The target is the regulator of ribonuclease activity B domain-containing protein from Sphingosinicella soli. Every structure and outcome below is computed, not measured, so a "helpful" or "harmful" effect on binding is a prediction.

Target sequence: MARHSHYTFEVGGRLDSNWSVYFDFLYPSQDDFQRILNRRVVDNLETHNDNLSAPRPIEHFAYLPHAVAAEKLQDYLRERGFSIDEPRVDGGTIAVTFKRVDRPEDIDNVVIPIAHHLQELGGEYDGWGCEVVN

Starting binder, a 64-residue minibinder and the first reference: MLELLLELFEKFIGTYDIERIIERDGKRYLARIFYIPKDNDIYVVSLYNLEDGISYWLIARKNQ

Predicted complex (target, then binder):
Amino acid sequence: MARHSHYTFEVGGRLDSNWSVYFDFLYPSQDDFQRILNRRVVDNLETHNDNLSAPRPIEHFAYLPHAVAAEKLQDYLRERGFSIDEPRVDGGTIAVTFKRVDRPEDIDNVVIPIAHHLQELGGEYDGWGCEVVN
Amino acid sequence: MLELLLELFEKFIGTYDIERIIERDGKRYLARIFYIPKDNDIYVVSLYNLEDGISYWLIARKNQ
């Protein structure tokens, strides 16, 4: 009850036989899903008293379907100041690990464009991590 | 229905992404709660009634 005073609510209901309200209206966008996933990691850092505004190396993981896509990703990342580990073949895909000094508080703005670029290349963004800084 | 939506919001506030099949008054619902951490901390609570195909929702936006 007390929590309701801090929120504005919108409530609705509609026949949805084809699930379009559920999946196309109510379901998070790709960007919003990435924000949810990023928040889980940021919250975990906070449980360790992390200073989220402190820059540190942040490591990212991605998969590409073939070498040409991996090369395109590497070009995109180099233009943006990432250092890139040597790509590895992993079960028919190419795994790319890359890192840059960033602040966890900025992570959505860092990751969301990369995830979009990966989608365009037929790849998958597989998360990020860093050491705690407190 | 509002009561069930509010009940789910209160129960799962502070989570990220929860999906459950729930039963209320003999009817089954696919329930989903999302926390979207942008702007005003938005929660989306969804209920799809598996018996009649009606979607219900509550969208909570934190006050400025």
């Amino acid at each position: 009850m007390a929590r309701h005073s801090h929120y504005t609510f919108e409530v609705g209901g509609r026949l949805d036989s084809n699930w379009s309200v559920y999946f196309d209206f109510l379901y998070p966008s790709q960007d919003d899903f990435q924000r949810i996933l990023n928040r889980r990691v940021v919250d975990n850092l906070e449980t360790h008293n992390d200073n989220l505004s402190a820059p540190r190396p942040i490591e990212h993981f991605a998969y590409l379907p073939h070498a040409v896509a991996a090369e395109k990703l590497q070009d995109y990342l180099r233009e943006r100041g990432f250092s890139i580990d040597e790509p590895r073949v992993d079960g028919g895909t190419i795994a790319v690990t890359f890192k840059r000094v960033d602040r966890p508080e900025d992570i959505d703005n860092v990751v969301i464009p990369i995830a979009h670029h990966l989608q365009e290349l037929g790849g998958e963004y597989d998360g990020w991590g860093c050491e705690v800084v407190n | 229905m509002l009561e069930l939506l509010l009940e789910l919001f209160e129960k799962f506030i502070g989570t990220y992404d929860i999906e459950r099949i729930i039963e209320r008054d003999g009817k089954r619902y696919l329930a989903r709660i999302f926390y979207i951490p942008k702007d005003n901390d938005i929660y989306v609570v969804s209920l799809y009634n598996l018996e009649d195909g009606i979607s219900y929702w509550l969208i909570a936006r934190k006050n400025q």

## Round 1: F34→L, I36→V, Y48→R

What happens when three strand residues change together? In the reference, the binder's F34 lies against the target's Y27, P28 and I36, and I36 against D32. Y48 covers D16, W19 and Y22, and its side chain hydrogen-bonds to W19 and to the backbone of D16. The trio is predicted to be very harmful, and the reference stands. The model no longer places the binder reliably, so there are no new contacts to read. A charged arginine replacing an aromatic ring at 48 may be costly, but three substitutions came together and none can be singled out.

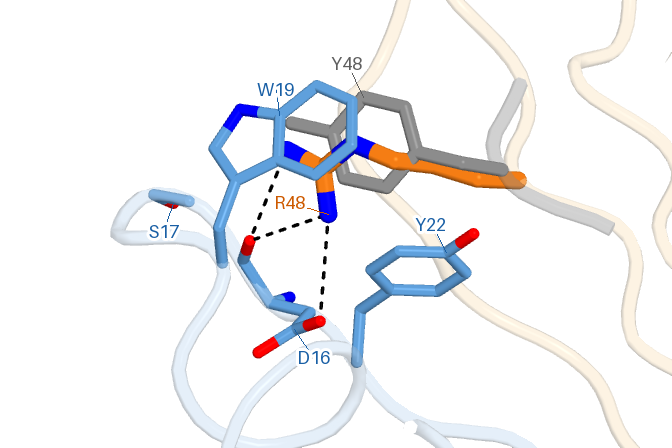
Y48→R beside the target's D16, S17, W19 and Y22, with the old side chain in gray, the new one in orange and the target in blue. In every panel, a dashed line is a polar contact in that particular model; a bond that most other predictions lack is treated as absent in the text.

## Round 2: L5→I, Y43→R

Can an arginine stand in for a tyrosine that sits against another tyrosine? Y43, on strand 3, rests on the target's Y7, while L5, on helix 1, makes only slight contact with V11. The pair is predicted to be harmless, and the reference is kept. R43 still lies on Y7 and adds a hydrogen bond to it. I5 has no lasting contact, and F34 loses its touch on the target's I36. Arginine's long side chain can probably cover a ring about as well as tyrosine does here.

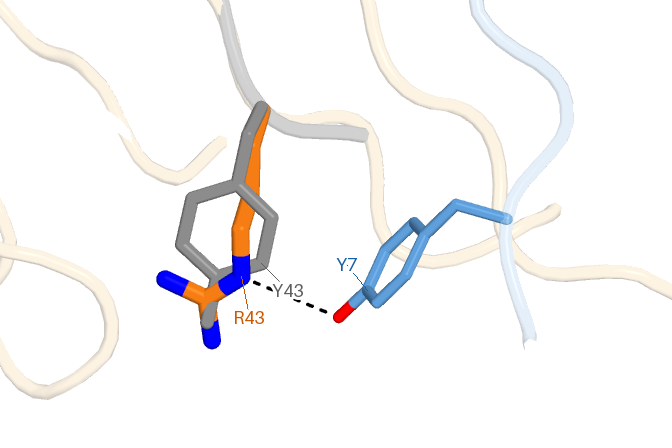
Y43→R next to the target's Y7.

## Round 3: F34→Y, Y35→E, S46→F

How does the binder take one added hydroxyl, one added charge and one added ring? F34 meets the target's Y27, P28 and I36. Its neighbor Y35 only grazes I36 and R39, and S46, on strand 3, sits against Y22. Together these substitutions are predicted to be very harmful, so none is kept. Again the model gives no dependable placement, and the contacts cannot explain the result. Phenylalanine's extra bulk at 46 is one possible cause, though the other two changes could matter as much.

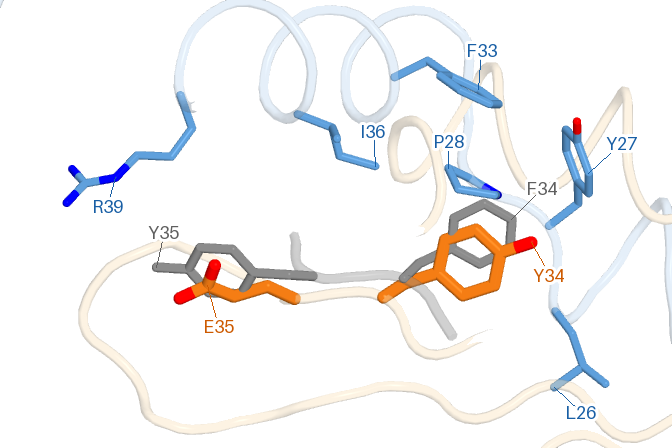
F34→Y and Y35→E laid onto the earlier design's pose, near the target's L26, Y27, P28, F33, I36 and R39.

## Round 4: G53→R, W57→D

What does the large tryptophan on strand 4 contribute? W57 spreads over the target's V11, G12, G13, R14, V21, F25 and L26, and its backbone pairs with that of G12. G53, at the start of the same strand, pairs backbone to backbone with D16. Replacing both is predicted to be very harmful, and the reference does not move. No trustworthy pose remains. Aspartate is small and charged, so it is probably a poor substitute for a broad ring among V11, V21, F25 and L26. G53→R may share the blame.

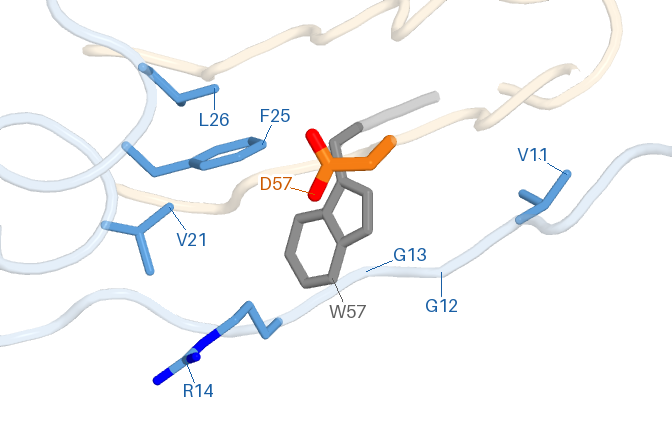
W57→D among the target's V11, G12, G13, R14, V21, F25 and L26.

## Round 5: F9→A, E10→Q, Y48→D

Can helix 1 and strand 3 both give up side chains at once? The binder's F9 nestles against the target's H4, Y7 and F9. E10 hydrogen-bonds to H4 and lies against it, and Y48 holds D16 and W19 as before. This set is predicted to be very harmful, and all three changes are dropped. The binder has no reliable position in the model. Alanine offers far less nonpolar surface than phenylalanine, which may contribute, but the round cannot separate it from the changes at 10 and 48.

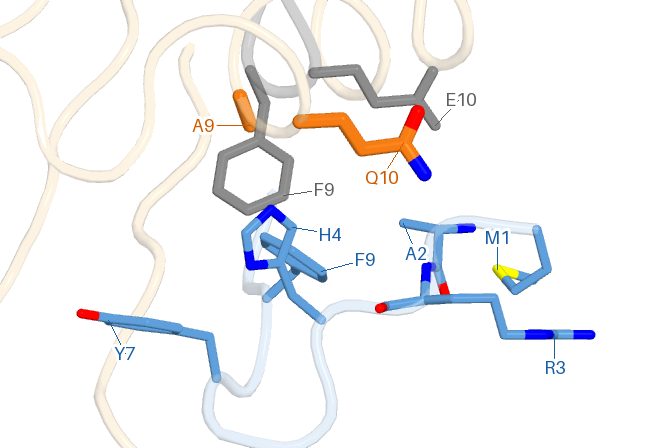
F9→A and E10→Q near the target's M1, A2, R3, H4, Y7 and F9.

## Round 6: V44→I, S55→I

Is there room for more nonpolar bulk on strands 3 and 4? V44 touches the target's L26. S55 pairs with R14 through its backbone, hydrogen-bonds to D16 and sits against D16 and V21. The pair is predicted to be helpful, so both substitutions enter the reference. I44 stays on L26. I55 gives up the hydrogen bond to D16 but keeps the backbone pairing and now also reaches Y22 and L26. Elsewhere, R32 gains a hydrogen bond to Y22 and I59 meets F25, while L2 loses V11 and both S46 and Y48 lose Y22. Larger nonpolar side chains probably suit this patch, though the round does not divide the credit.

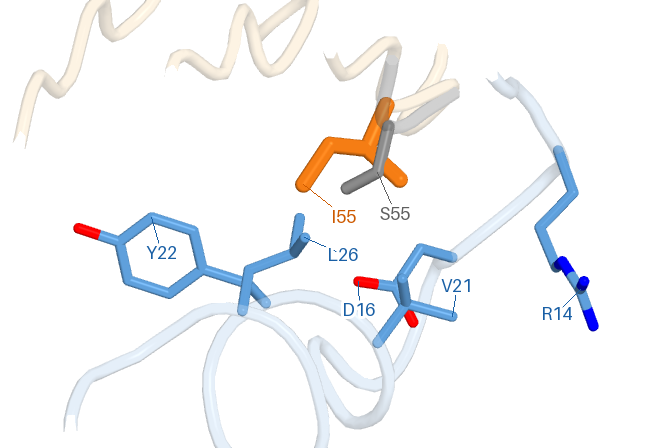
S55→I by the target's R14, D16, V21, Y22 and L26.

## Round 7: F34→Y, I59→T

Do two more polar side chains fit on strands 2 and 4? In the new reference, F34 contacts the target's Y27, P28, F33 and I36. I59 pairs with E10 through its backbone and lies against F25. The change is predicted to be harmful, and the reference holds. Y34 keeps only P28, and T59 keeps its backbone pairing but loses F25. Contacts from E10 to H4, I36 to P28 and K38 to D32 also thin out. Added polarity in largely nonpolar surroundings is a likely cost, shared between the two positions in some unknown way.

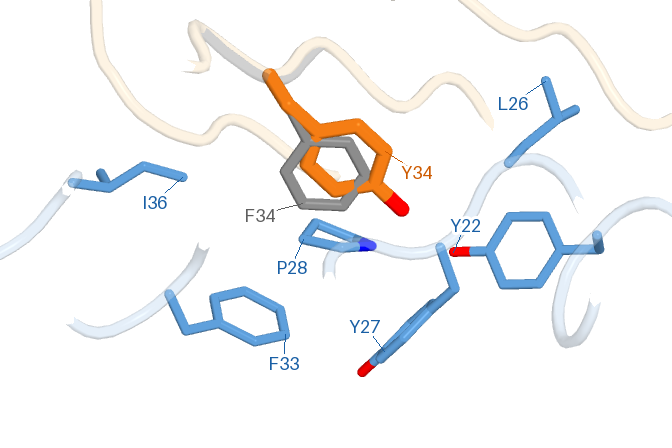
F34→Y near the target's Y22, L26, Y27, P28, F33 and I36.

## Round 8: T15→E, L30→F, S46→T

What if a ring replaces leucine opposite two aromatic residues? L30, on strand 2, sits against the target's W19 and Y22. S46 makes faint contact with Y22 and L26, and T15, in a loop, has no lasting contact. The set is predicted to be helpful, and all three substitutions are carried forward. F30 meets the same W19 and Y22, T46 settles on L26, and E15 still touches nothing steadily. I54 gains R14, while K38 loses its contact with R35 and I59 loses F25. An aromatic ring probably suits aromatic partners, but the gain belongs to the set.

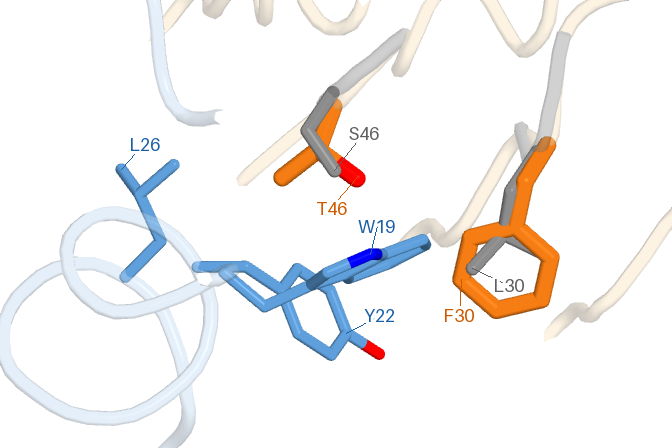
L30→F and S46→T near the target's W19, Y22 and L26.

## Round 9: P37→E, Y43→F, I54→E

Can a new salt bridge pay for lost nonpolar contact? P37, in a loop, touches the target's R35, I36 and R39. Y43 rests on Y7, and I54, on strand 4, covers R14 and L15. The trio is predicted to be harmful and is not kept. E37 does form a salt bridge with R39, but loses R35 and I36. F43 has no steady contact, and E54 retains only L15. T46 gains Y22 and I55 gains R14. A charged side chain is probably a weaker cover for L15 than isoleucine, though any of the three may be at fault.

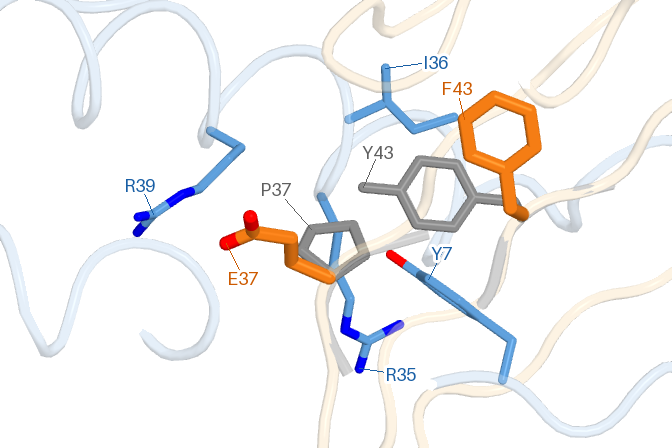
P37→E and Y43→F near the target's Y7, R35, I36 and R39.

## Round 10: R32→A, I44→G

How much can be trimmed from neighboring strands 2 and 3? R32 hydrogen-bonds to the target's Y22 and lies along it, while I44 covers L26. Trimming both is predicted to be harmful, so the reference keeps them. A32 still touches Y22 without the hydrogen bond, and G44 reaches nothing. Some contacts appear elsewhere: the binder's D17 forms a salt bridge with R40, E19 hydrogen-bonds to Y22, and F34 meets Y22. K38 loses its contact with D32. Glycine has no side chain to cover L26, which may explain part of the loss.

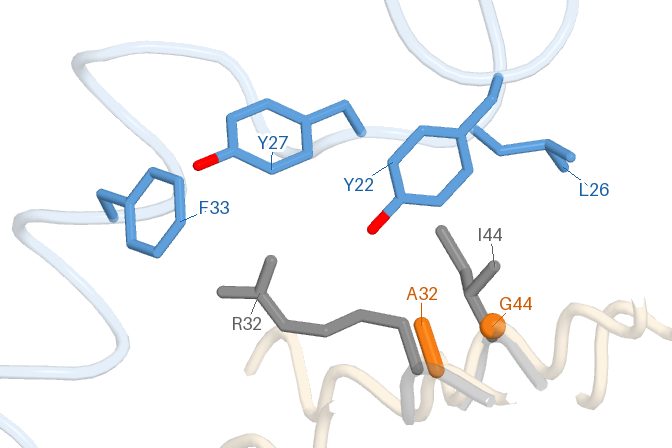
R32→A and I44→G near the target's Y22, L26, Y27 and F33.

## Round 11: E10→R, L58→Q, I59→V

What follows from reversing the charge at E10 while altering two strand 4 residues? E10 hydrogen-bonds to the target's R3 through its own backbone, and it also hydrogen-bonds to H4 and lies against it. L58 sits on F9 and V11, and I59 pairs with E10 through its backbone. The set is predicted to be very harmful, and the reference is unchanged. R10 loses all steady contact, while Q58 and V59 hold theirs. Y48 loses its hydrogen bond to W19, and W57 loses F25. A positive charge near the target's R3 is probably unwelcome, but the other two changes are not cleared.

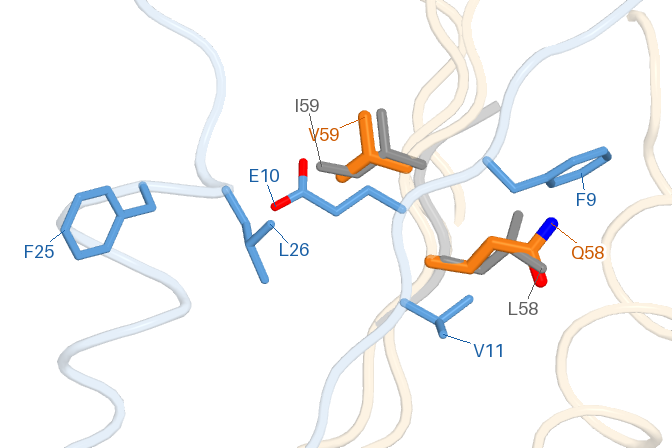
L58→Q and I59→V near the target's F9, E10, V11, F25 and L26.

## Round 12: Y48→L, L50→F

Are the hydrogen bonds of Y48 essential? Its side chain bonds to W19 and to the backbone of D16, and it lies against both residues. L50, in the loop that follows, only brushes W19. This pair is predicted to be harmless, and the reference stays as it is. L48 gives up both hydrogen bonds but remains against W19, and F50 has no steady contact. T46 gains Y22 and I55 gains R14. Nonpolar cover over W19 may be enough at this position.

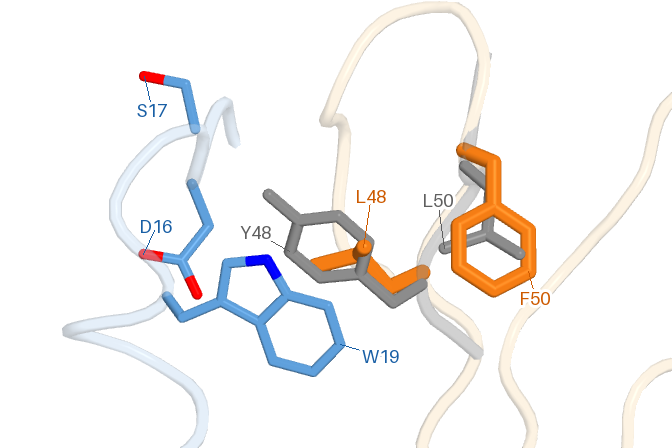
Y48→L and L50→F near the target's D16, S17 and W19.

## Round 13: F34→V, R61→K

Can F34 shrink if it stays nonpolar, and can R61 change if it stays positive? F34 touches the target's Y27, P28 and I36. R61, on strand 4, pairs with T8 through its backbone and forms a salt bridge with E10. Both together are predicted to be harmless, and neither is adopted. V34 keeps only P28, while K61 preserves both of its interactions. Nearby, K38 gains R35, I55 gains R14 and T46 trades L26 for Y22, while R32 loses its contact with Y22 and I36 loses P28. Keeping each side chain's character probably matters more here than keeping its exact shape.

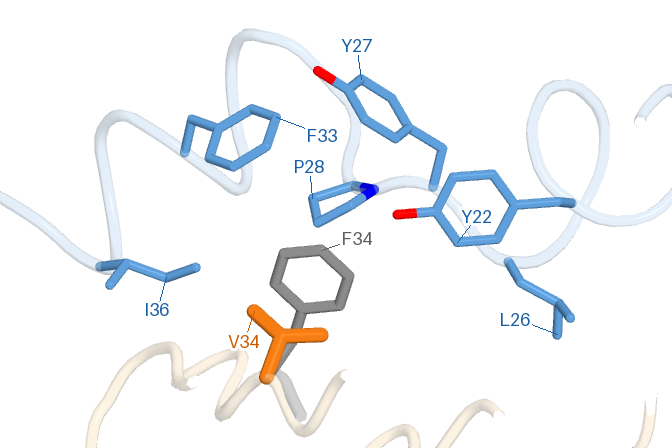
F34→V near the target's Y22, L26, Y27, P28, F33 and I36.

## Round 14: I55→N, I59→S

Will strand 4 accept two polar side chains if its backbone pairing survives? I55 pairs with R14 and covers the target's D16, V21, Y22 and L26, and I59 pairs with E10. The double change is predicted to be harmful, and the isoleucines remain. Both backbone pairings persist. N55 adds a hydrogen bond to D16 but loses V21, Y22 and L26, and R61 loses its salt bridge with E10. Giving up nonpolar surface at two places at once is a plausible cause.

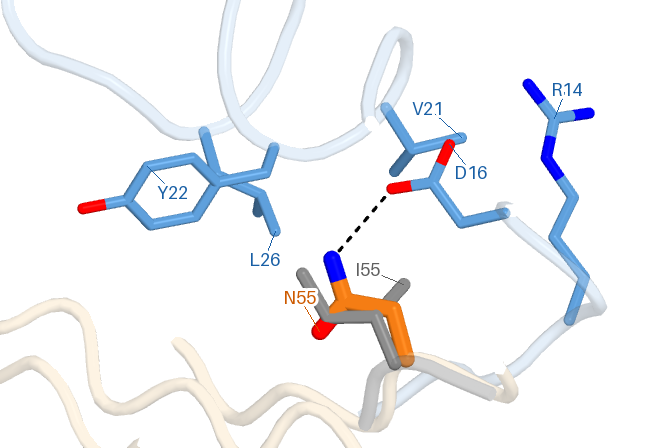
I55→N near the target's R14, D16, V21, Y22 and L26.

## Round 15: E10→A, F34→R

What if helix 1 loses a charge and strand 2 gains one? E10 bonds to R3 and H4 as described, and F34 touches Y27, P28 and I36. The pair is predicted to be very harmful, so the reference is retained. A10 only skims H4. R34 hydrogen-bonds to the backbone of L26 but otherwise keeps just P28. K38 trades D32 for R35, T46 gains Y22 and I55 gains R14, while R32 loses its contact with Y22 and I36 loses P28. Charge at 34 is one suspect, since valine there also kept only P28 without harm. The loss at E10 is another.

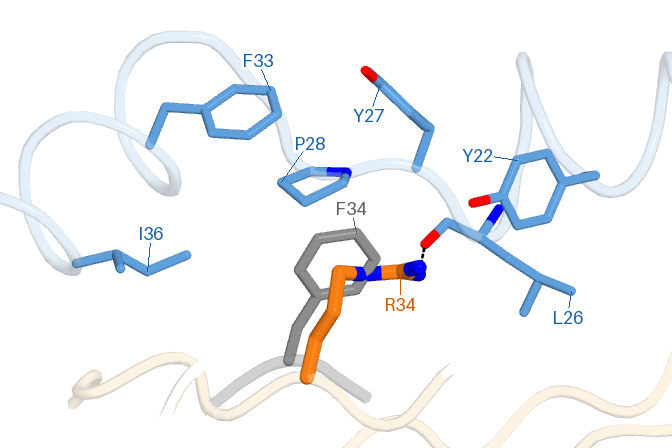
F34→R near the target's Y22, L26, Y27, P28, F33 and I36.

## Round 16: F30→A, Y35→E

Does the ring at 30 matter once it is in place? F30 sits against the target's W19 and Y22, and Y35 just grazes I36 and R39. The pair is predicted to be harmful, and F30 stays. A30 has only a trace of contact with W19, and E35 only a trace with I36. W57 also loses V21 and F25, though K38 gains R35 and T46 gains Y22. Alanine is probably too small to cover two aromatic residues, with Y35→E as a possible contributor.

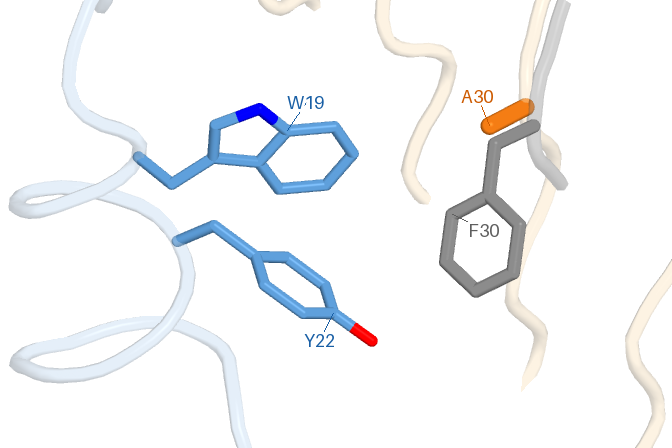
F30→A near the target's W19 and Y22.

## Round 17: Y48→H, I55→S

Can position 55 return to serine while 48 becomes histidine? Y48 holds D16 and W19 as before, and I55 covers D16, V21, Y22 and L26 beside its backbone pairing with R14. The pair is predicted to be harmless, and the reference is not replaced. H48 stays against D16 and W19 without the hydrogen bonds. S55 keeps its pairing and regains a hydrogen bond to D16, but loses V21, Y22 and L26. That polar contact may offset some of the lost nonpolar surface.

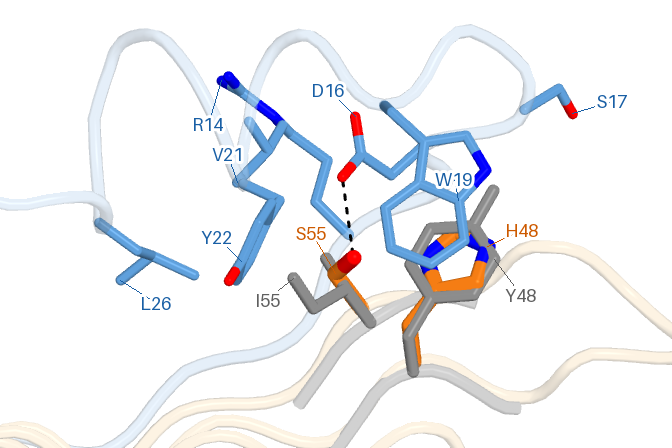
Y48→H and I55→S near the target's R14, D16, S17, W19, V21, Y22 and L26.

## The design that stands

The overall best is the reference set in round 8. It carries V44→I and S55→I from round 6, and T15→E, L30→F and S46→T from round 8. It is predicted to be far better than the starting binder.

Final sequence: MLELLLELFEKFIGEYDIERIIERDGKRYFARIFYIPKDNDIYIVTLYNLEDGIIYWLIARKNQ

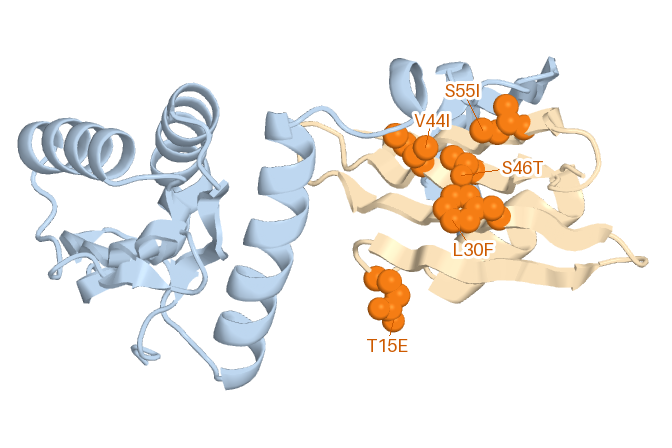
The whole final complex, with the target in pale blue, the binder in pale orange and the side chains that differ from the start as orange spheres.

## What this target wants from a binder

The predictions favor a binder whose strand 4 pairs along the target's edge from T8 to D16, with nonpolar side chains covering the surface beside it. W57 makes the broadest contact, and a small charged residue there looks risky. Position 44 appears to want a nonpolar side chain over L26, and position 30 an aromatic one against W19 and Y22. Position 34 tolerates valine, while tyrosine and arginine appear only in harmful sets.

E10 is best left alone, since every set that alters it is predicted to be very harmful, though never by itself. Position 61 should stay positive to face the target's E10. Position 48 accepts leucine or histidine, but both sets that place a charge there fare badly. Position 43 is forgiving of arginine. At 55, isoleucine came in with a helpful pair, yet serine is also tolerated, so its value remains uncertain.

Above all, the predictions warn against putting polar or charged groups into nonpolar contacts, and against counting on a new salt bridge or hydrogen bond to repay the loss. Because every round combined substitutions, these are leanings to test one position at a time.